# Editing a minibinder against a PhnB-like domain-containing protein

The target is a PhnB-like domain-containing protein from Bacilli.

Target sequence: MNIQFTPYVLLNGKANEAVDFYAKVFDAEIETREVLKDWPQEFDGKVPEGYENNVMHAHLNIGNSQLMLADLLPGQFQQPGTTVTILIDVKEVADAKRIFTALLTGGKETMALQETSFSPAMGQVNDKFGVEWQIITEHPDMRKE

Starting binder sequence: MSRRARRKARALQIQYAHFLNQLQALLAQGDPDLFGFARAFLRRLERMQRDPAIRNNPRLMRRYNALKAEYERLVQ

A model of the two together, with the target as the first chain:
């Protein structure tokens, strides 16, 4: 079975900012970003005030992985939780440090980035959008021999 | 069909399915103040059907047709 997981992050009016943030953090390619202001004909020329920059759908390519984002529609509610953590597996400690530091901007460290017996750099952060990330690197001695 | 073309087609289908889900949620709320959003999603879905990756997918098209019929019933 060839399967791939793609996180689809739903935010409350902050998805356009989040797309820019994650594109920079992960050096991502923005495959698609549709904001409501791109839909004037769908609204007979008048997009609802205050929703112009709301993201209808966004798609980031991040190496061999993907991240998708959208904003909630009016009347929808979403509460950030702690049940799901997105694991970032990177090869190099330098990349782990850079990504961890960038994700921490405006966020909260839930486990300091540190060496463990399993990984030279492992840590966890709740970012400014409420998304929980864990970063791990493979120890050089554990790579294929 | 190239690997890049297949990837783009699949990404478009996922986007279309997401918009179908959003339209379905709007219609389920039944709030007349949201019918403008529902109509906008319906129109956007119709424009996306210009791409063969959508138009030639019978499961996506059946779902679109069902939601369109539901919308039309609600706005009578």
């Amino acid at each position: 079975m060839n399967i791939q997981f793609t996180p689809y992050v739903l935010l409350n009016g902050k998805a356009n900012e989040a797309v820019d943030f994650y594109a920079k953090v992960f050096d991502a390619e923005i495959e698609t970003r549709e904001v409501l202001k791109d839909w004037p004909q769908e609204f007979d020329g008048k997009v609802p005030e205050g929703y112009e920059n709301n993201v209808m759908h966004a798609h980031l390519n991040i190496g061999n992985s993907q991240l998708m984002l959208a904003d909630l529609l009016p009347g929808q509610f979403q509460q950030p939780g702690t049940t799901v953590t997105i694991l970032i597996d990177v090869k190099e400690v330098a990349d782990a440090k850079r990504i961890f530091t960038a994700l921490l901007t405006g966020g909260k460290e839930t486990m300091a980035l540190q060496e463990t017996s399993f990984s030279p750099a492992m840590g966890q952060v709740n970012d400014k959008f409420g998304v929980e990330w864990q970063i791990i690197t493979e120890h050089p001695d554990m790579r294929k021999e | 069909m190239s690997r890049r073309a297949r990837r783009k087609a699949r990404a478009l289908q996922i986007q279309y399915a997401h918009f179908l889900n959003q339209l379905q949620a709007l219609l389920a709320q039944g709030d007349p103040d949201l019918f403008g959003f529902a109509r906008a999603f319906l129109r956007r879905l119709e424009r996306m059907q210009r791409d063969p990756a959508i138009r030639n997918n019978p499961r996506l098209m059946r779902r679109y047709n069902a939601l369109k019929a539901e919308y039309e019933r609600l706005v009578q």

All structures and outcomes here are computed predictions, not experimental measurements.

## 1. R43N

The first mutant carries R43N in the binder's second helix, and the modelled interface is essentially unchanged. Like arginine, asparagine rests against target E42 and hydrogen bonds to its backbone, but it cannot keep the salt bridge to target D44. Elsewhere, binder Q22 gains a hydrogen bond to target Q76 and binder F37 meets target L73, which may offset the loss. The starting design remains the template, the best design so far and the basis for the next mutant.

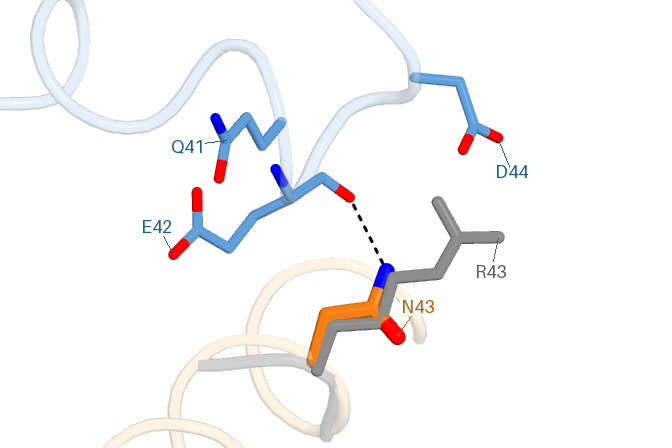
R43N is shown with the old side chain in gray, the new one in orange, and target Q41, E42 and D44 in blue. Only one of the repeated predictions is pictured each time, with dashes for its possible hydrogen bonds; the text follows the consensus of the predictions, so the two can differ.

## 2. F19Y

With F19Y in the first helix, the modelled interface improves. The ring still lies against target W39, M56 and H57, and tyrosine adds a hydrogen bond to target E34. Gaining a polar partner while preserving aromatic packing plausibly explains the benefit. Y19 enters the template.

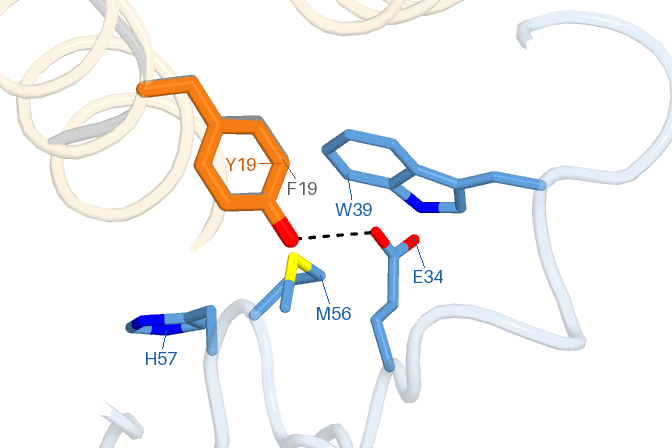
F19Y is shown with target E34, W39, M56 and H57.

## 3. E46A

The second-helix edit E46A leaves the modelled interface about where it was. Neither glutamate nor alanine makes a lasting contact with the target, so the edit appears to have little to act on. The template keeps E46.

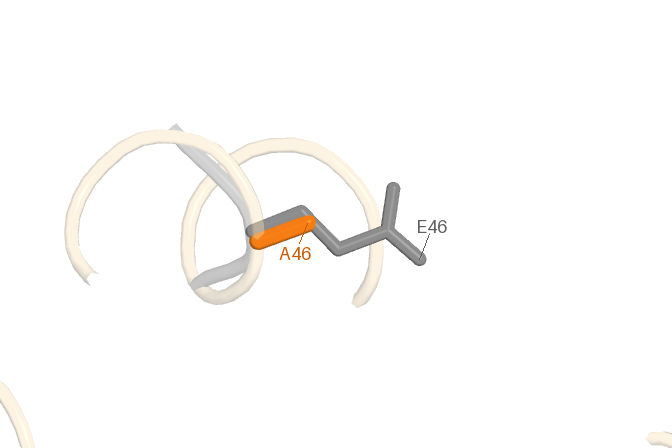
E46A is shown with no target residue near enough to draw.

## 4. F41I

The next mutant makes F41I in the second helix, and the modelled interface improves. Phenylalanine touches target W39, M56 and L73, whereas isoleucine touches only M56 in this model. A smaller hydrophobic side chain might fit more comfortably, but the contacts alone do not explain the gain. I41 is carried forward.

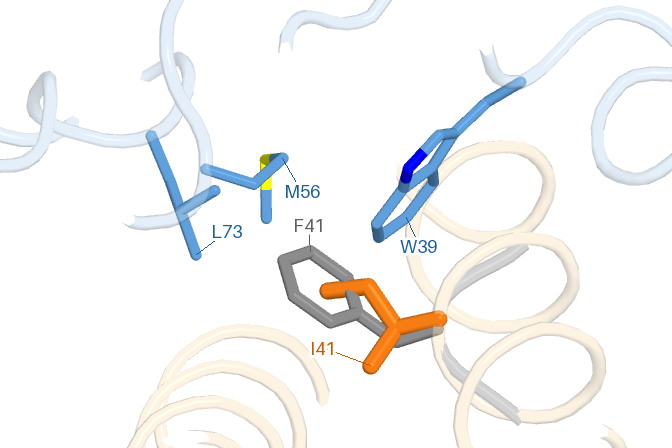
F41I is shown with target W39, M56 and L73.

## 5. Q15N, H18L and A40L

When Q15N and H18L in the first helix join A40L in the second, the modelled interface improves. Alanine at binder position 40 reaches target E42 and F43, while leucine spreads along that target loop to touch W39, F43, G45, K46 and V47. Nearby, the backbones of binder G36 and target K46 form a hydrogen bond.

The other edits give up polar contacts. Binder N15 stays against target H57 without the hydrogen bond to target E34, and binder L18 stays against target Y8 without histidine's bonds to Y8 and the target's M56 backbone. Fuller packing against the loop is an attractive explanation, but this mutant cannot separate the edits. All three enter the template.

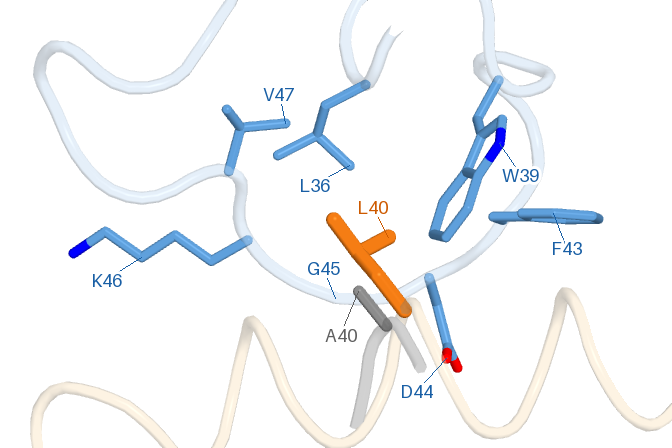
A40L is shown with target L36, W39 and F43 through V47.

## 6. L18I, L40I and R47M

Combining L18I, L40I and R47M makes the modelled interface deteriorate. Binder I18 adds a contact with target H57, but I40, which branches closer to the backbone than leucine, loses target F43 and K46. Farther along the second helix, M47 trades a salt bridge with target E42 and packing on target F43 for contact with target P40. Either change along the loop could contribute, and none of the edits is kept.

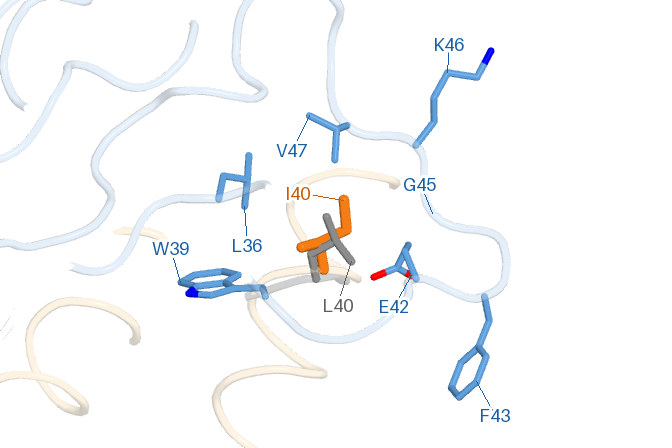
L40I is shown with target L36, W39, E42, F43, G45, K46 and V47.

## 7. Y19F, A25I and Q29N

This mutant places Y19F, A25I and Q29N in the first helix, and the modelled interface deteriorates sharply. Binder F19 keeps its packing but loses the hydrogen bond to target E34. Binder I25 presses on target L73, which alanine only grazes, and binder N29 lacks glutamine's bond to the backbone of target P74. Lost hydrogen bonds or extra bulk at position 25 could be responsible, but no single edit can be blamed. The template stands.

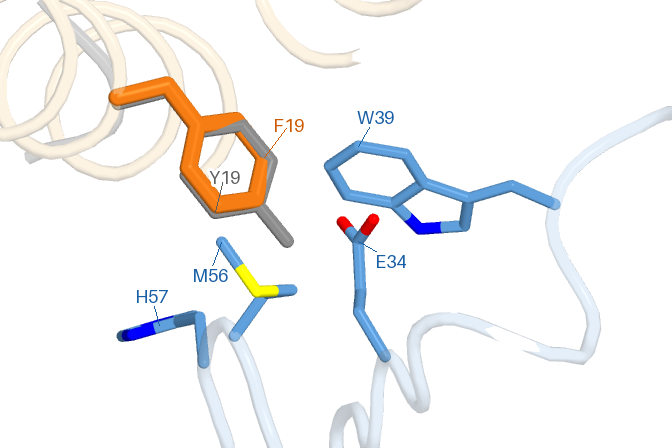
Y19F is shown with target E34, W39, M56 and H57.

## 8. R44M

With R44M alone in the second helix, the modelled interface deteriorates greatly. Arginine forms a salt bridge with target E34 while lying against target W39 and F43. Methionine touches target E34, W39 and M56 but offers no charge. Binder Y19 also loses its bond to E34, and binder I14 and N15 lose packing contacts, suggesting that R44 helps seat both helices. R44 stays.

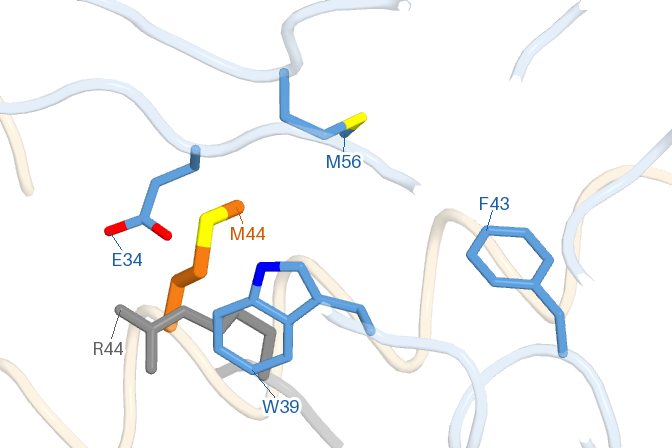
R44M is shown with target E34, W39, F43 and M56.

## 9. I41N

The edit I41N causes the modelled interface to deteriorate severely. In the template, isoleucine sits against target W39 and M56. With asparagine, the binder cannot be placed reliably, so there are no new contacts to interpret. Since phenylalanine and isoleucine are both accommodated, a polar amide probably suits this hydrophobic patch poorly. The template retains I41.

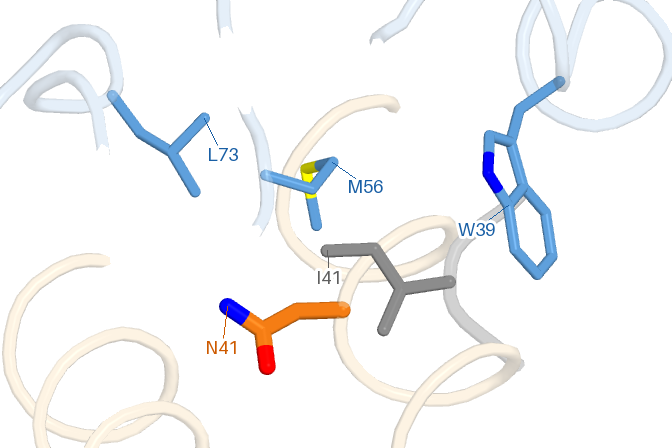
I41N is shown with target W39, M56 and L73.

## 10. R43V

Under R43V, the modelled interface deteriorates markedly. Valine still touches target F43 but loses the salt bridge to target D44. The backbone hydrogen bond between binder F37 and target K46 also disappears. R43N gave up the same bridge harmlessly, but in an earlier template, where it kept a bond to the backbone of target E42. The current template lacks that bond and may depend more on the bridge. The edit is dropped.

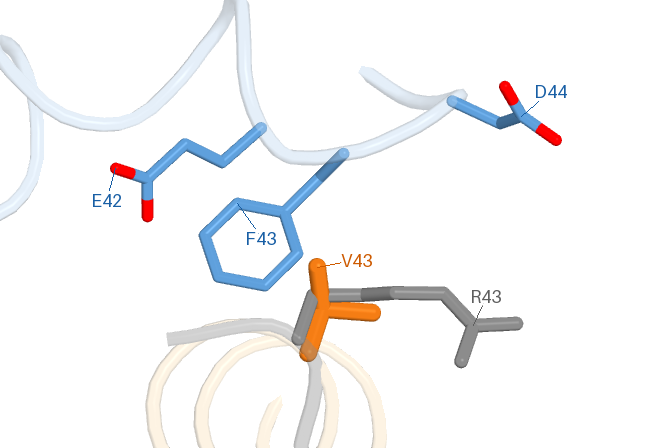
R43V is shown with target E42, F43 and D44.

## 11. R43M

With R43M, the modelled interface deteriorates, though less than with valine. Methionine likewise keeps target F43 and loses the bridge to target D44, while binder L40, R44 and R47 all lose contact with F43. A flexible, helix-friendly chain may substitute for arginine better than branched valine does, yet neither supplies its charge. R43 remains.

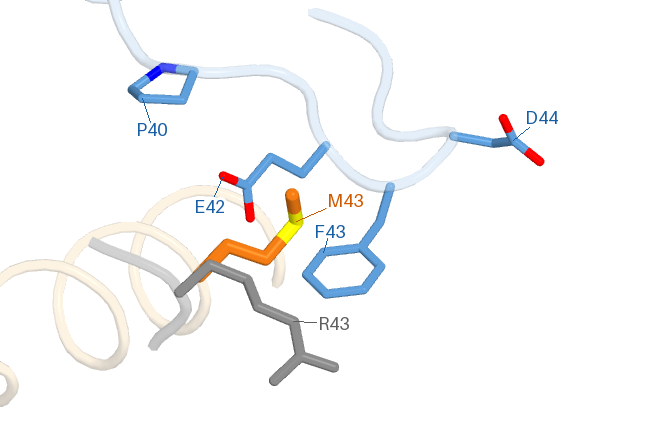
R43M is shown with target P40, E42, F43 and D44.

## 12. F37M, R39I and L40V

The second helix takes F37M, R39I and L40V together, and the modelled interface deteriorates steeply. Binder M37 gains target Y51 but loses target M56 and L73, along with the backbone bond to target K46. Binder I39 touches target D44 without a salt bridge, and binder V40 reaches only target W39 and G45. The hold on the loop appears to loosen at several points, though each edit's share is unknown. The template is unchanged.

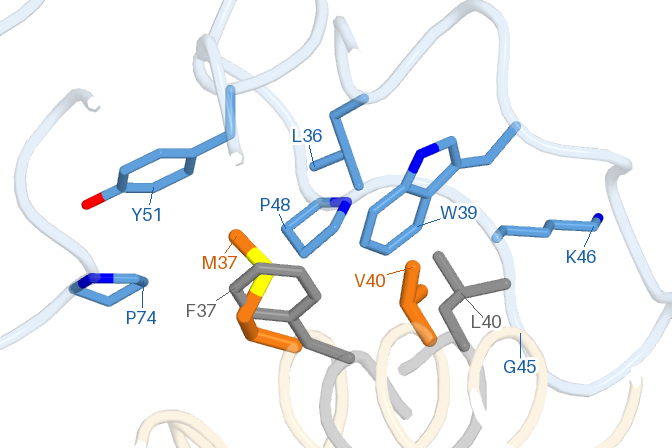
F37M and L40V are shown with target L36, W39, G45, K46, P48, Y51 and P74.

## 13. L26K, L40F and R44Q

In the mutant bearing L26K, L40F and R44Q, the modelled interface deteriorates drastically. No dependable bound arrangement emerges, leaving only the old contacts as clues. L26K puts a charge where the first helix meets hydrophobic target L73, L40F adds bulk against the loop, and R44Q removes the charge paired with target E34. Any of these could be disruptive, and all are discarded.

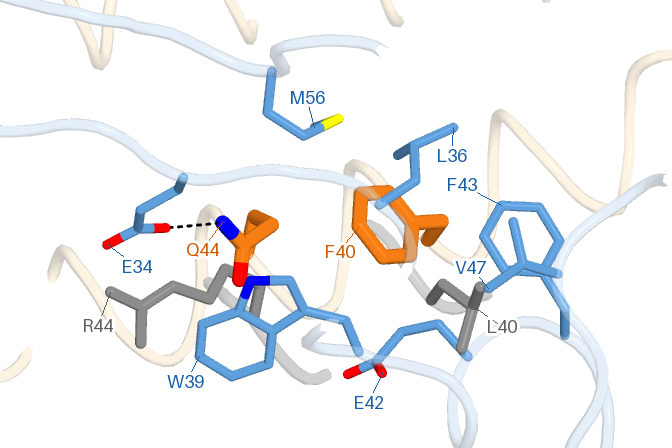
L40F and R44Q are shown with target E34, L36, W39, E42, F43, V47 and M56.

## 14. K8A, Q29L and R39K

After K8A, Q29L and R39K, the modelled interface holds roughly steady. Binder position 8, in the first helix, only brushes target E31 with either side chain. Binder L29 loses the hydrogen bond to the backbone of target P74, and binder K39 lies against target D44 and G45 without arginine's salt bridge. These positions seem tolerant, although opposing effects could cancel. The template stays as it is.

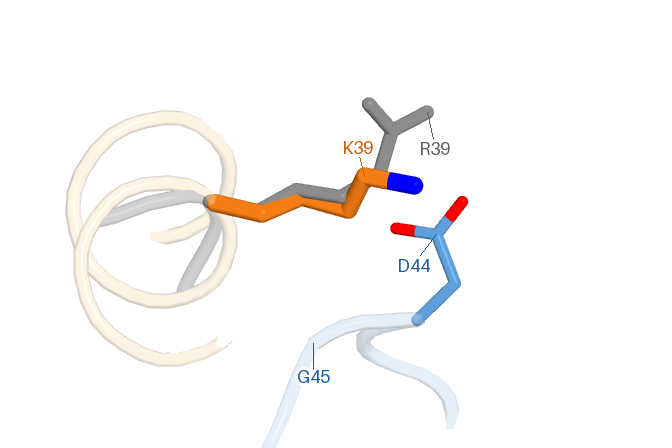
R39K is shown with target D44 and G45.

## 15. R39K

On its own, R39K makes no appreciable difference to the modelled interface. This time lysine preserves both the packing and the salt bridge with target D44, and adds contact with target G45. Either long, positive side chain seems adequate, and the template keeps R39.

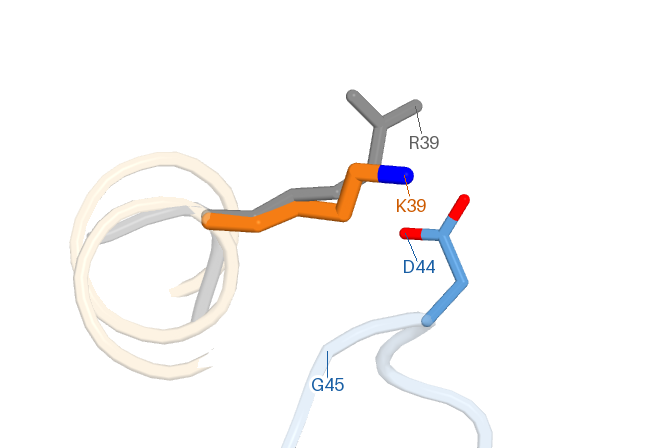
The single edit R39K is shown beside target D44 and G45.

## 16. L40P

With L40P, the modelled interface deteriorates. Proline touches only target E42 and F43, as the original alanine did, and binder G36 and F37 both lose their backbone hydrogen bonds to target K46. This single edit supports the idea that leucine's reach along the loop matters, although proline may also strain the helix. L40 is retained.

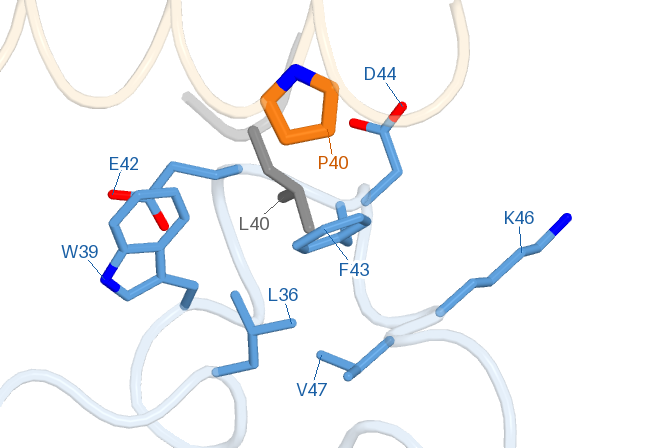
L40P is shown with target L36, W39, E42, F43, D44, K46 and V47.

## 17. L18H, Y19F and Q29A

This mutant restores two starting residues through L18H and Y19F and adds Q29A, and the modelled interface improves. Binder H18 regains hydrogen bonds to target Y8 and the backbone of target M56, and leans on target H57. Binder F19 keeps its packing but gives up the bond to target E34, which now bonds to binder N15. Binder A29 loses the bond to target P74 and has no lasting target contact.

Histidine's bonds may outweigh the losses, and N15 may make tyrosine's hydroxyl unnecessary, but neither effect is isolated. Y19F also appears in mutant 7, so an edit cannot be judged from one combination. All three edits enter the template.

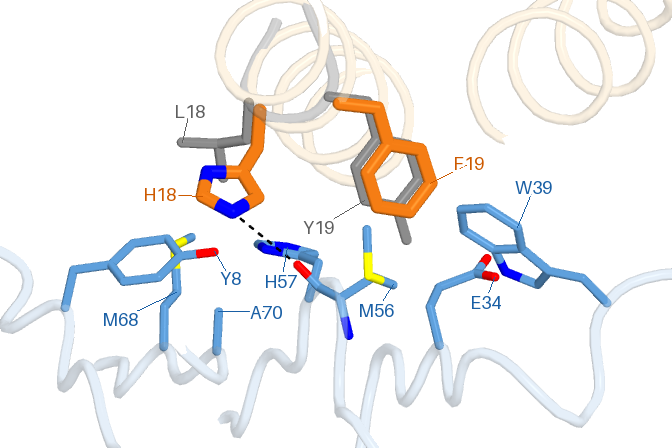
Y19F and L18H are shown with target Y8, E34, W39, M56, H57, M68 and A70.

## 18. Q22T, L40M and R43K

Together, Q22T, L40M and R43K make the modelled interface deteriorate sharply. In the first helix, T22 keeps target L73 but loses the bond to the backbone of target M56. Binder M40 exchanges target F43 for K46, and binder K43 forms no salt bridge with target D44 despite its charge. The lost polar contacts are plausible causes, though the edits cannot be separated. None is kept.

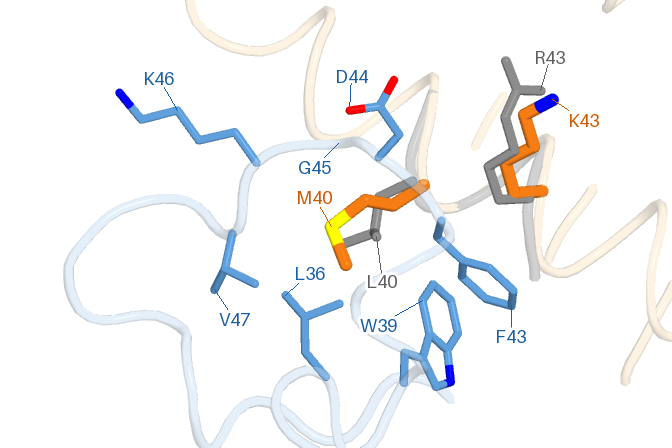
L40M and R43K are shown with target L36, W39 and F43 through V47.

## What this target wants from a binder

The best design overall is mutant 17, whose modelled interface improves greatly on the start. It differs from the starting binder by Q15N, Q29A, A40L and F41I.

Final binder sequence: MSRRARRKARALQINYAHFLNQLQALLAAGDPDLFGFARLILRRLERMQRDPAIRNNPRLMRRYNALKAEYERLVQ

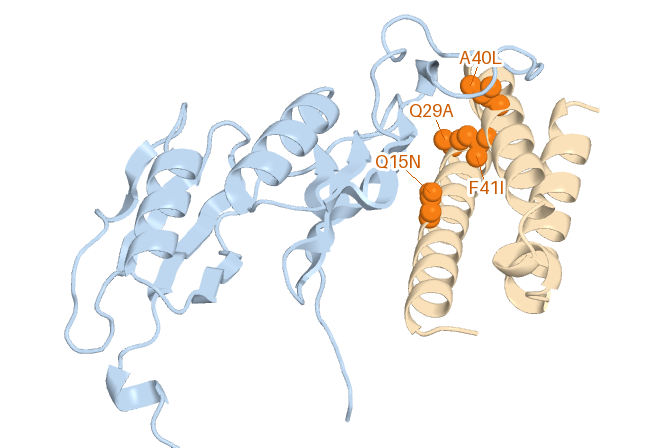
The final complex is shown with the target in pale blue, the binder in pale orange, and side chains that differ from the start as orange spheres.

The predictions favor a hydrophobic center on the binder's second helix. F37 spans target L36, P48, M56, L73 and P74, L40 lies along the target loop from W39 to V47, and a compact, nonpolar I41 meets target W39 and M56. Backbone hydrogen bonds from binder G36 and F37 to target K46 accompany this packing. Beside it, the models favor arginines facing acidic residues: binder R44 with target E34, binder R43 with target D44 and, less certainly, binder R47 with target E42.

On the first helix, the favored pattern is an aromatic ring at position 19 against target W39, M56 and H57, with a hydrogen bond to target E34 from either binder Y19 or N15. In the best design, binder H18 bonds to target Y8, and both H18 and Q22 bond to the backbone of target M56. Hydrophobic binder I14 and L26 cover target M68 and L73, respectively. There is more freedom at binder position 46, which accepts alanine, and position 39, which accepts lysine.

The predictions argue against a polar residue at binder position 41, proline at 40, and hydrophobic replacements for R43 or R44. Leucine remains the best-supported choice at 40, although most alternatives appear only alongside other edits.